Side-chain replacements in a minibinder for a Helicobacter YopX domain protein

The target is a YopX protein domain-containing protein from Helicobacter.

Target sequence: MQVENKKIAYWGGYRESENRFEFYLDNFDCKEDACPHYIQSLAQYKHYNVVLNKDYLLGPDVSIWEFTINDLSCFWIWEADTWRSRVKIKDNPNHLKTLEKIMKDLCDVLNMLVEKGELESTDDTSND

Starting binder sequence: SKYLERLTKGAETVAEFKKAAEVAKEVFPEVKNLRQARELFRLVYMLVLRYIELGGTDEALLQDLLRIYHQVVALVEEKEAEVRARGGNPANV

The two are predicted to dock like this:
């Protein structure tokens, strides 16, 4: 029986109208209260310094955490309707290769967590 | 208020977001009941969300917006407690 396990991946990039990078996480859904754990997972499994700011917005349809990865200030944006997340970079439009490496490393960590059974696959855990 | 709602929905520049933030601070002490507190909450939430989604870069403004947001969350909780103290149920307001 073929299991439909899709790899967690990112897409997106530079958004010219905002002069900002924004990356979406495909095949990754999570509960709102798990977002801080996944934000910090880069520091746990890769050599990144991640600082999660205590000021955050928990809204009825969107929740937002501010954090830094080394010197980069970022937002983690979570959508209640889909349980999907995206990462928006606040201040640094000139670092594409660095951002792509960070997003690749994040997806690698999340996929590793799926393989270890510490993160549920979106295709296998949904009863929809 | 309708004025704050128009500012919040229409803000696109840093100056416009700053104006909306200042109006929200002026409205805050005028809130008298839970319904008004919830209305202010929804407007401040929208303002912060819109600023972040539009790619706002002014860090001082972002922190001011988040501070106002958390103050309004506390205000809603205070007004919910007042309803309960009068024997009411905040869910029915």

All structures and outcomes here are computed, with a model's judgment of the interface standing in for any laboratory measurement.

1. G56->V lowers predicted affinity relative to the starting design, which remains the baseline. Binder G56 lies in a loop and has no steady target contact, yet with valine there the binder cannot be placed reliably. Contacts do not explain this, but glycine may permit a backbone turn that a branched side chain resists.

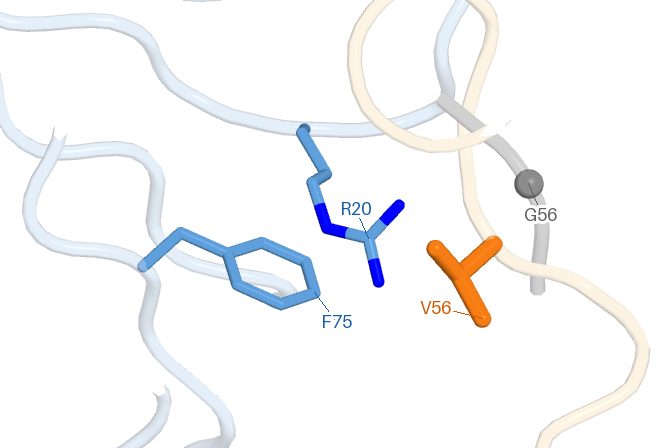
G56->V near target R20 and F75, with the old side chain in gray, the new one in orange and target residues in blue. Dashes in these pictures mark polar contacts in a single prediction; a bond that most other predictions lack is treated as absent in the text.

2. Y51->F + E53->D, both in helix 3, is expected to help and becomes the baseline. Neither ring at binder position 51 touches the target steadily. Binder E53 forms a salt bridge with target R86 but sits near the like charge of target E22, whereas the shorter aspartate only grazes target K88 in this model. A backbone hydrogen bond to target R20 moves from binder G55 to L54, and binder G56 gains one to target K90. The end of the helix may settle more favorably, though neither replacement can be credited alone.

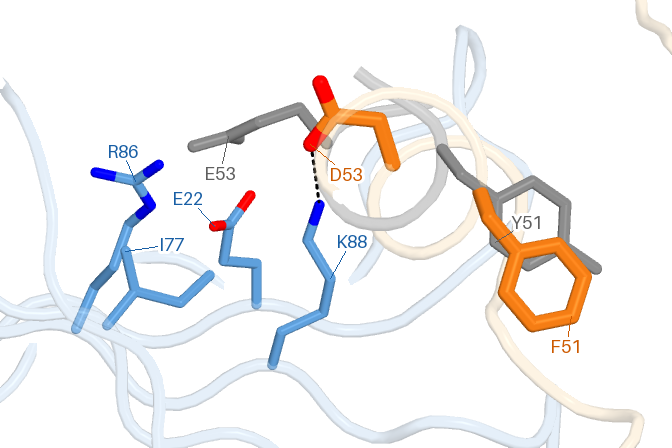
Y51->F + E53->D, shown with target E22, I77, R86 and K88.

3. With H70->N in helix 4, predicted affinity is lower. Histidine hydrogen-bonds to the backbone of target Y56, which asparagine only brushes, perhaps for lack of reach. Binder D53 gains a salt bridge with target R20, while binder L54 loses its backbone bond to that arginine. The baseline keeps H70.

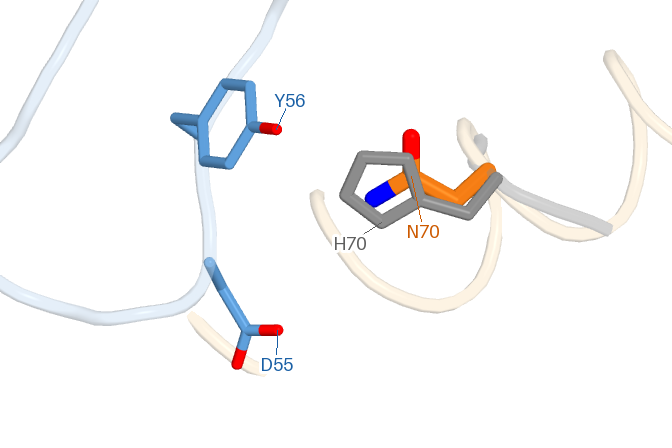
H70->N beside target D55 and Y56.

4. L62->H is expected to hurt greatly and is dropped. The helix 4 leucine rests against target F75, while the variant has no dependable bound arrangement. The polar nitrogens of histidine probably make it a poor partner for this nonpolar ring.

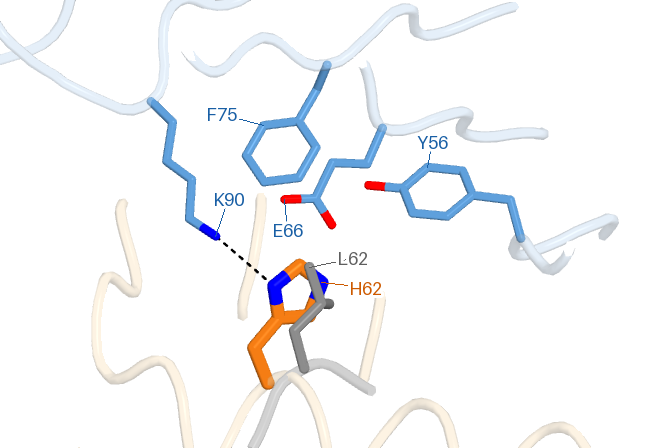
L62->H among target Y56, E66, F75 and K90.

5. Predicted affinity is much lower with Y45->Q, so the baseline stands. From helix 3, the tyrosine lies across target L57, G59 and P60 and hydrogen-bonds to the backbone of target D61 and V62. With glutamine, the binder's placement becomes uncertain. Glutamine can still form hydrogen bonds, which suggests that what it lacks is nonpolar surface to cover this target loop.

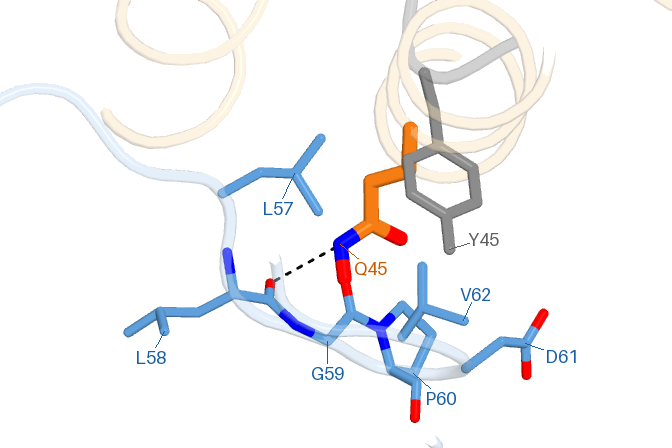
Y45->Q against the target stretch from L57 to V62.

6. L54->P sharply lowers predicted affinity and is set aside. Binder L54, at the end of helix 3, hydrogen-bonds to target R20 through its backbone, and the variant yields no trustworthy complex. Proline restricts backbone angles and has no amide hydrogen, so it plausibly distorts the last turn of the helix.

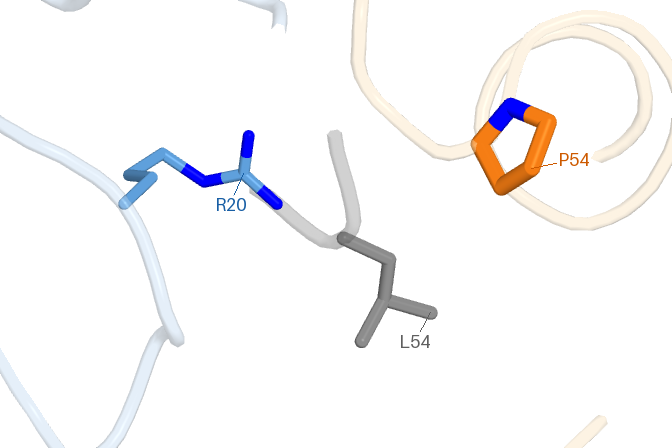
L54->P near target R20, with the variant superimposed on the baseline's pose.

7. L66->N is expected to hurt badly and is not kept. This helix 4 leucine sits against target D55 and L57, but with asparagine no clear binding mode emerges. A short, polar amide probably cannot cover target L57 as a longer run of carbon atoms does.

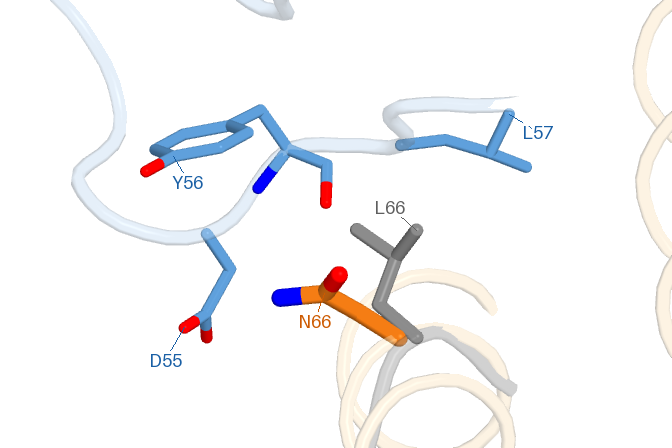
L66->N laid onto the baseline's pose, with target D55, Y56 and L57.

8. For G56->A, predicted affinity is far lower, and glycine stays. In this baseline the backbone of binder G56 hydrogen-bonds to target K90, while the alanine variant cannot be positioned with confidence. As both valine and a mere methyl group fare poorly, the loop likely needs a conformation that only glycine adopts easily.

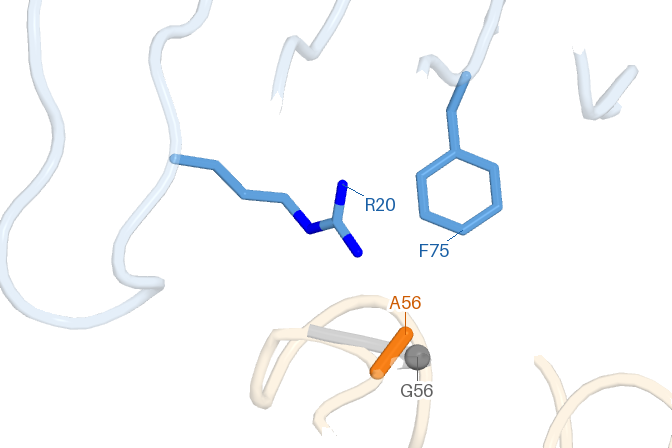
G56->A with target R20 and F75.

9. L49->V + I52->Y gives much lower predicted affinity and is discarded. On helix 3, binder L49 meets target V62, and binder I52 meets target I64 and F75, all nonpolar strand residues. The variant has no reliable placement. Valine may be too short or tyrosine too bulky, but the pair does not separate these possibilities.

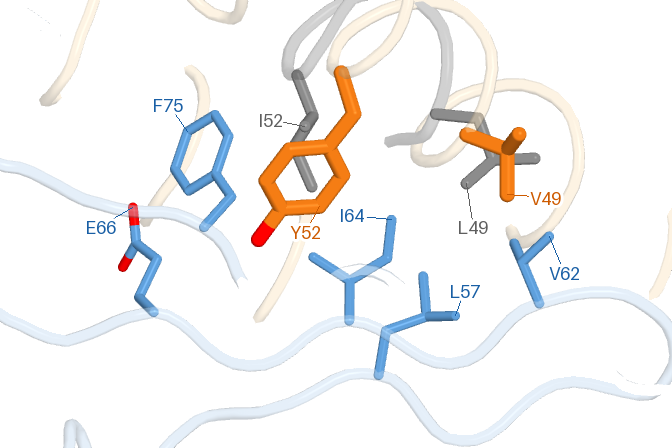
L49->V + I52->Y facing target L57, V62, I64 and F75.

10. L49->E + E59->R is expected to hurt severely, and neither replacement is retained. The first puts a charge where binder L49 touches nonpolar target V62. The second reverses a charge on helix 4 that pairs with target K90, although it also lies near target E66. The resulting complex is too uncertain to read, so a buried carboxylate, a broken salt bridge or both could be responsible.

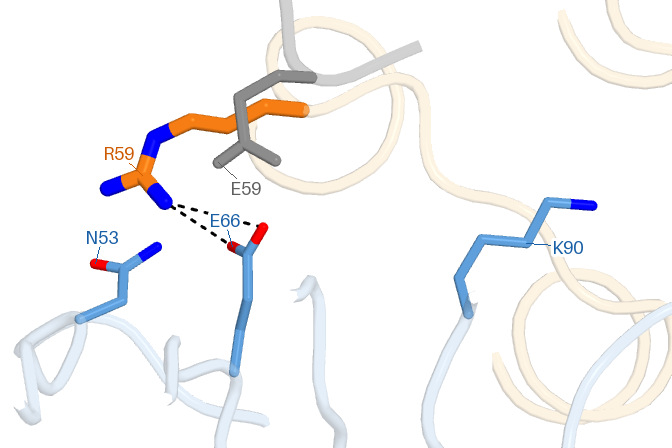
E59->R, one of the two replacements, with target N53, E66 and K90.

11. With Y45->M, predicted affinity is much higher, and this variant becomes the baseline. Methionine gives up tyrosine's hydrogen bonds and its contact with target P60, but still covers target L57 and G59 and now presses against target V62. Nearby, binder F41 gains target G59, binder L49 gains target I77, and binder R42 forms a salt bridge with target D61. The backbone bonds to target R20 and K90 disappear, as does the packing of binder L62 against target F75. Taken with the glutamine variant, this suggests that a flexible, nonpolar side chain seats helix 3 better than one offering hydrogen bonds.

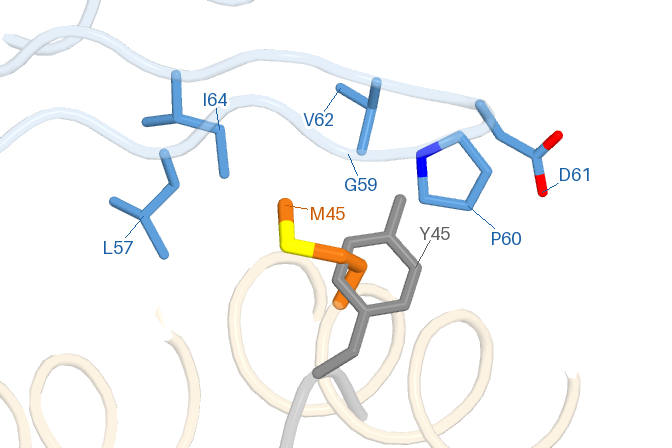
Y45->M with target L57, G59, P60, D61, V62 and I64.

12. L49->Y + I52->F lowers predicted affinity steeply, leaving the baseline unchanged. Binder L49 fits against target V62 and I77, and binder I52 against target I64, F75 and K88. With two rings in their place, no convincing complex forms in the model. Crowding is a likely cause, though it cannot be pinned on either position.

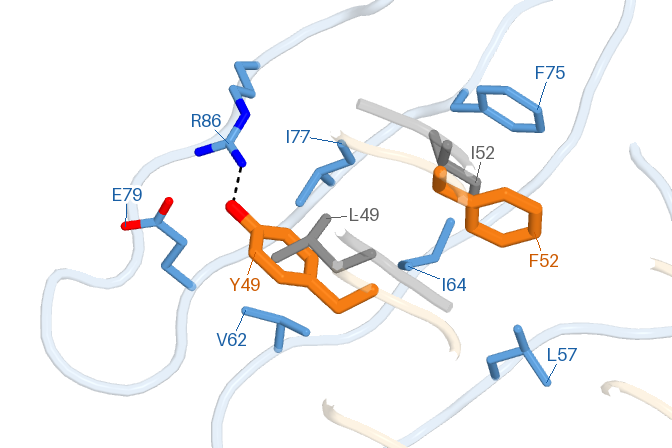
L49->Y + I52->F opposite target V62, I64, F75 and I77.

13. I52->Q is expected to hurt a great deal, so isoleucine remains. Its contacts with target I64, F75 and K88 give way to an unresolved binding mode. This variant isolates binder position 52 and suggests that a polar amide, even one of similar size, is poorly suited to the largely nonpolar patch beneath it.

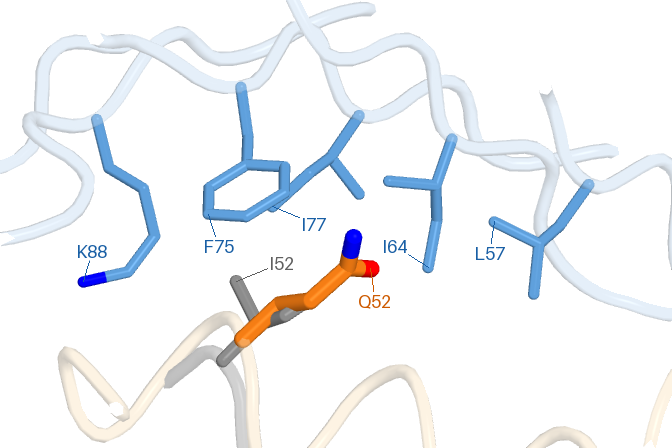
I52->Q overlaid on the baseline's pose, with target L57, I64, F75, I77 and K88.

14. Predicted affinity is far lower for F41->R + R42->K in helix 3, and the pair is dropped. Binder F41 covers target G59 and P60, while binder R42 touches that proline and pairs with target D61. In the variant, R41 keeps the proline contact and takes over the salt bridge, leaving K42 only skimming the aspartate. The binder shifts: its L49 gains target I64, but its M45 loses target L57 and G59, and its V48 loses target L57. Relocating the salt bridge apparently does not make up for disturbed packing along the loop.

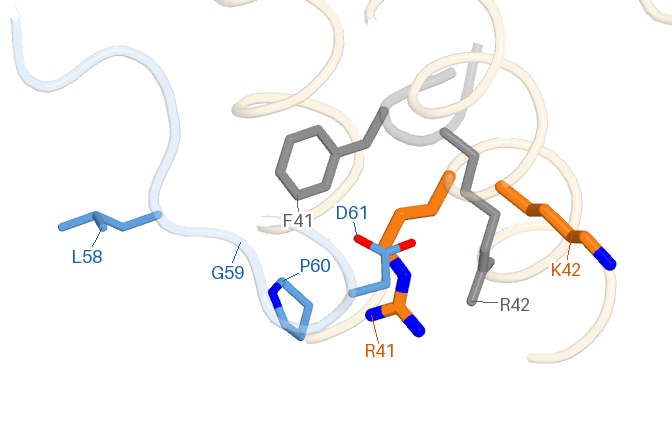
F41->R + R42->K beside target L58, G59, P60 and D61.

15. L62->D + Y69->L, both in helix 4, is expected to hurt heavily and is not carried forward. Binder L62 only lightly touches target E66, F75 and K90 in this baseline, while binder Y69 lies against target L57 and L58 and hydrogen-bonds to the latter's backbone. The variant cannot be placed reliably. Leucine cannot supply that hydrogen bond, and aspartate may be repelled by target E66, so either could contribute.

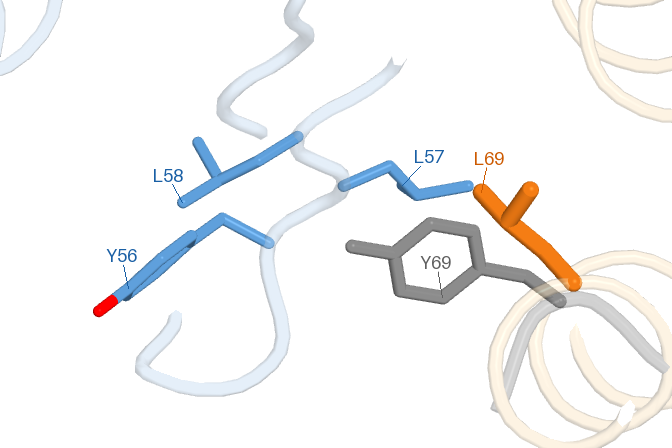
Y69->L with target Y56, L57 and L58, the variant superimposed on the baseline's pose.

16. L66->K raises predicted affinity and joins the baseline. Lysine preserves leucine's contact with target L57 and adds a salt bridge with target E66. Binder M45 gains target P60 and binder L62 regains target F75, although binder V48 loses target L57. Unlike asparagine, lysine seems to have enough hydrocarbon to cover the target leucine while carrying its polar tip to a partner.

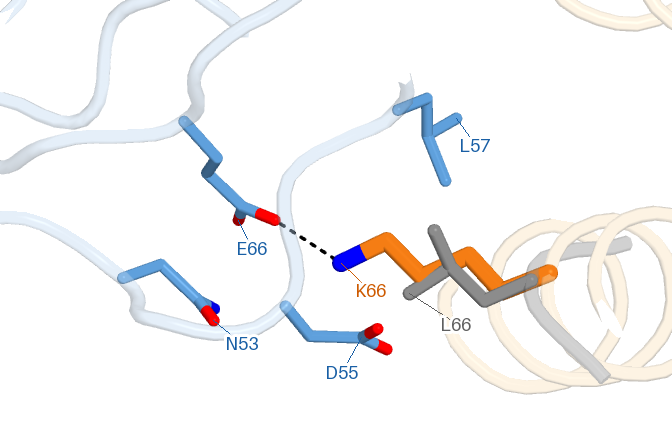
L66->K among target N53, D55, L57 and E66.

17. D53->Q + H70->R makes predicted affinity much lower, and the baseline holds. Binder D53, though close to target E22, now has salt bridges with target R86 and K88, whereas glutamine only brushes those two and target E18. At binder position 70, arginine trades histidine's hydrogen bond and packing with target D55 for a salt bridge. Binder I52, E59 and L62 also lose their respective interactions with target K88, K90 and F75. Removing the negative charge may be the main cost, but no variant tests that alone.

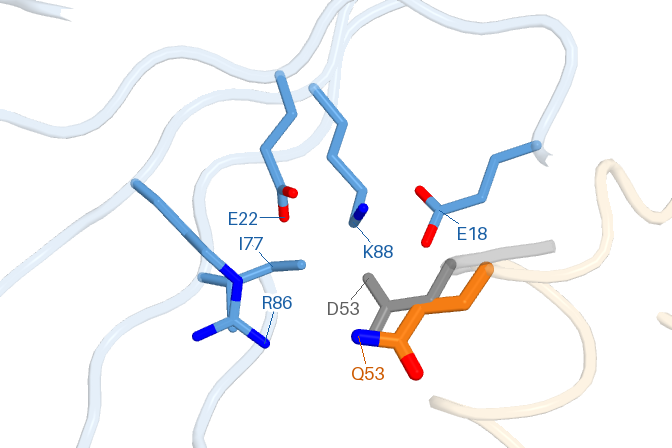
D53->Q, one of the two replacements, with target E18, E22, R86 and K88.

18. L62->F leaves predicted affinity about the same, and the baseline keeps leucine. Phenylalanine maintains the contact with target F75 and also reaches target L57 and K90, without evident benefit. Set beside the histidine variant, this suggests that nonpolar character matters more here than exact shape.

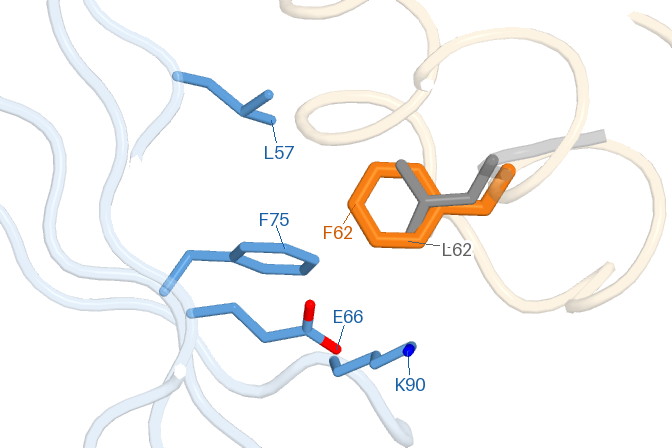
L62->F with target L57, E66, F75 and K90.

19. L54->Y is expected neither to help nor to hurt appreciably, and is not adopted. Binder L54 has no steady target contact in this baseline, while tyrosine leans against target E18. The tolerance for a large ring fits the idea that proline's effect here comes through the backbone.

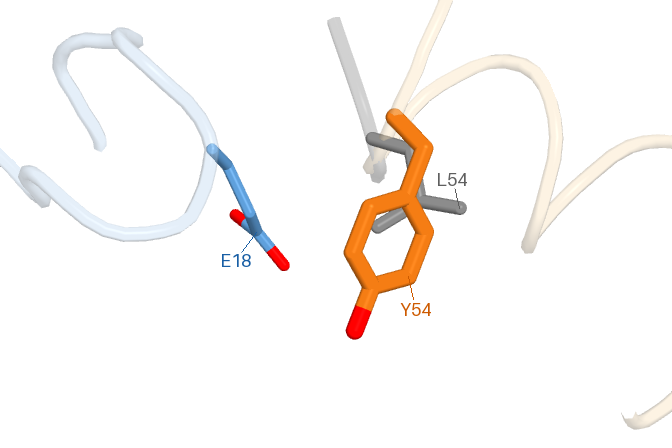
L54->Y next to target E18.

The best design overall is variant 16, which carries Y45->M + Y51->F + E53->D + L66->K. Its predicted affinity is much higher than that of the starting design, and its interface is modelled with confidence.

Final binder sequence: SKYLERLTKGAETVAEFKKAAEVAKEVFPEVKNLRQARELFRLVMMLVLRFIDLGGTDEALLQDLKRIYHQVVALVEEKEAEVRARGGNPANV

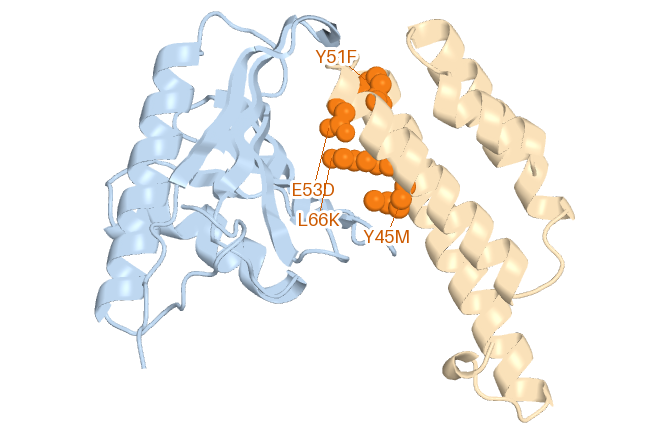
The whole final complex, with the target in pale blue, the binder in pale orange and side chains that differ from the start as orange spheres.

The predictions favor a binder that lays a nonpolar face of helix 3 across the target's L57 to P60 loop and the neighboring strands. Binder F41, R42 and M45 cover the loop, with methionine strongly preferred to tyrosine or glutamine at position 45. Binder L49 and I52 supply medium-sized aliphatic side chains for target V62, I64, F75 and I77. On helix 4, position 62 accepts leucine or phenylalanine against target F75, while binder Y69 and H70 combine packing with hydrogen bonds at target L58 and D55.

Around this core, the favored design matches charges: binder D53 with target R86 and K88, binder E59 with target K90, and binder K66 with target E66, its long chain still covering target L57.

On the binder, the predictions argue against glutamine at 45 or 52, histidine at 62, asparagine at 66 or 70, proline at 54 and replacing the loop glycine at 56. They also disfavor aromatic bulk at 49 and 52, a charge at 49, and giving up F41, Y69 or the acids at 53 and 59, although that evidence comes only from paired replacements.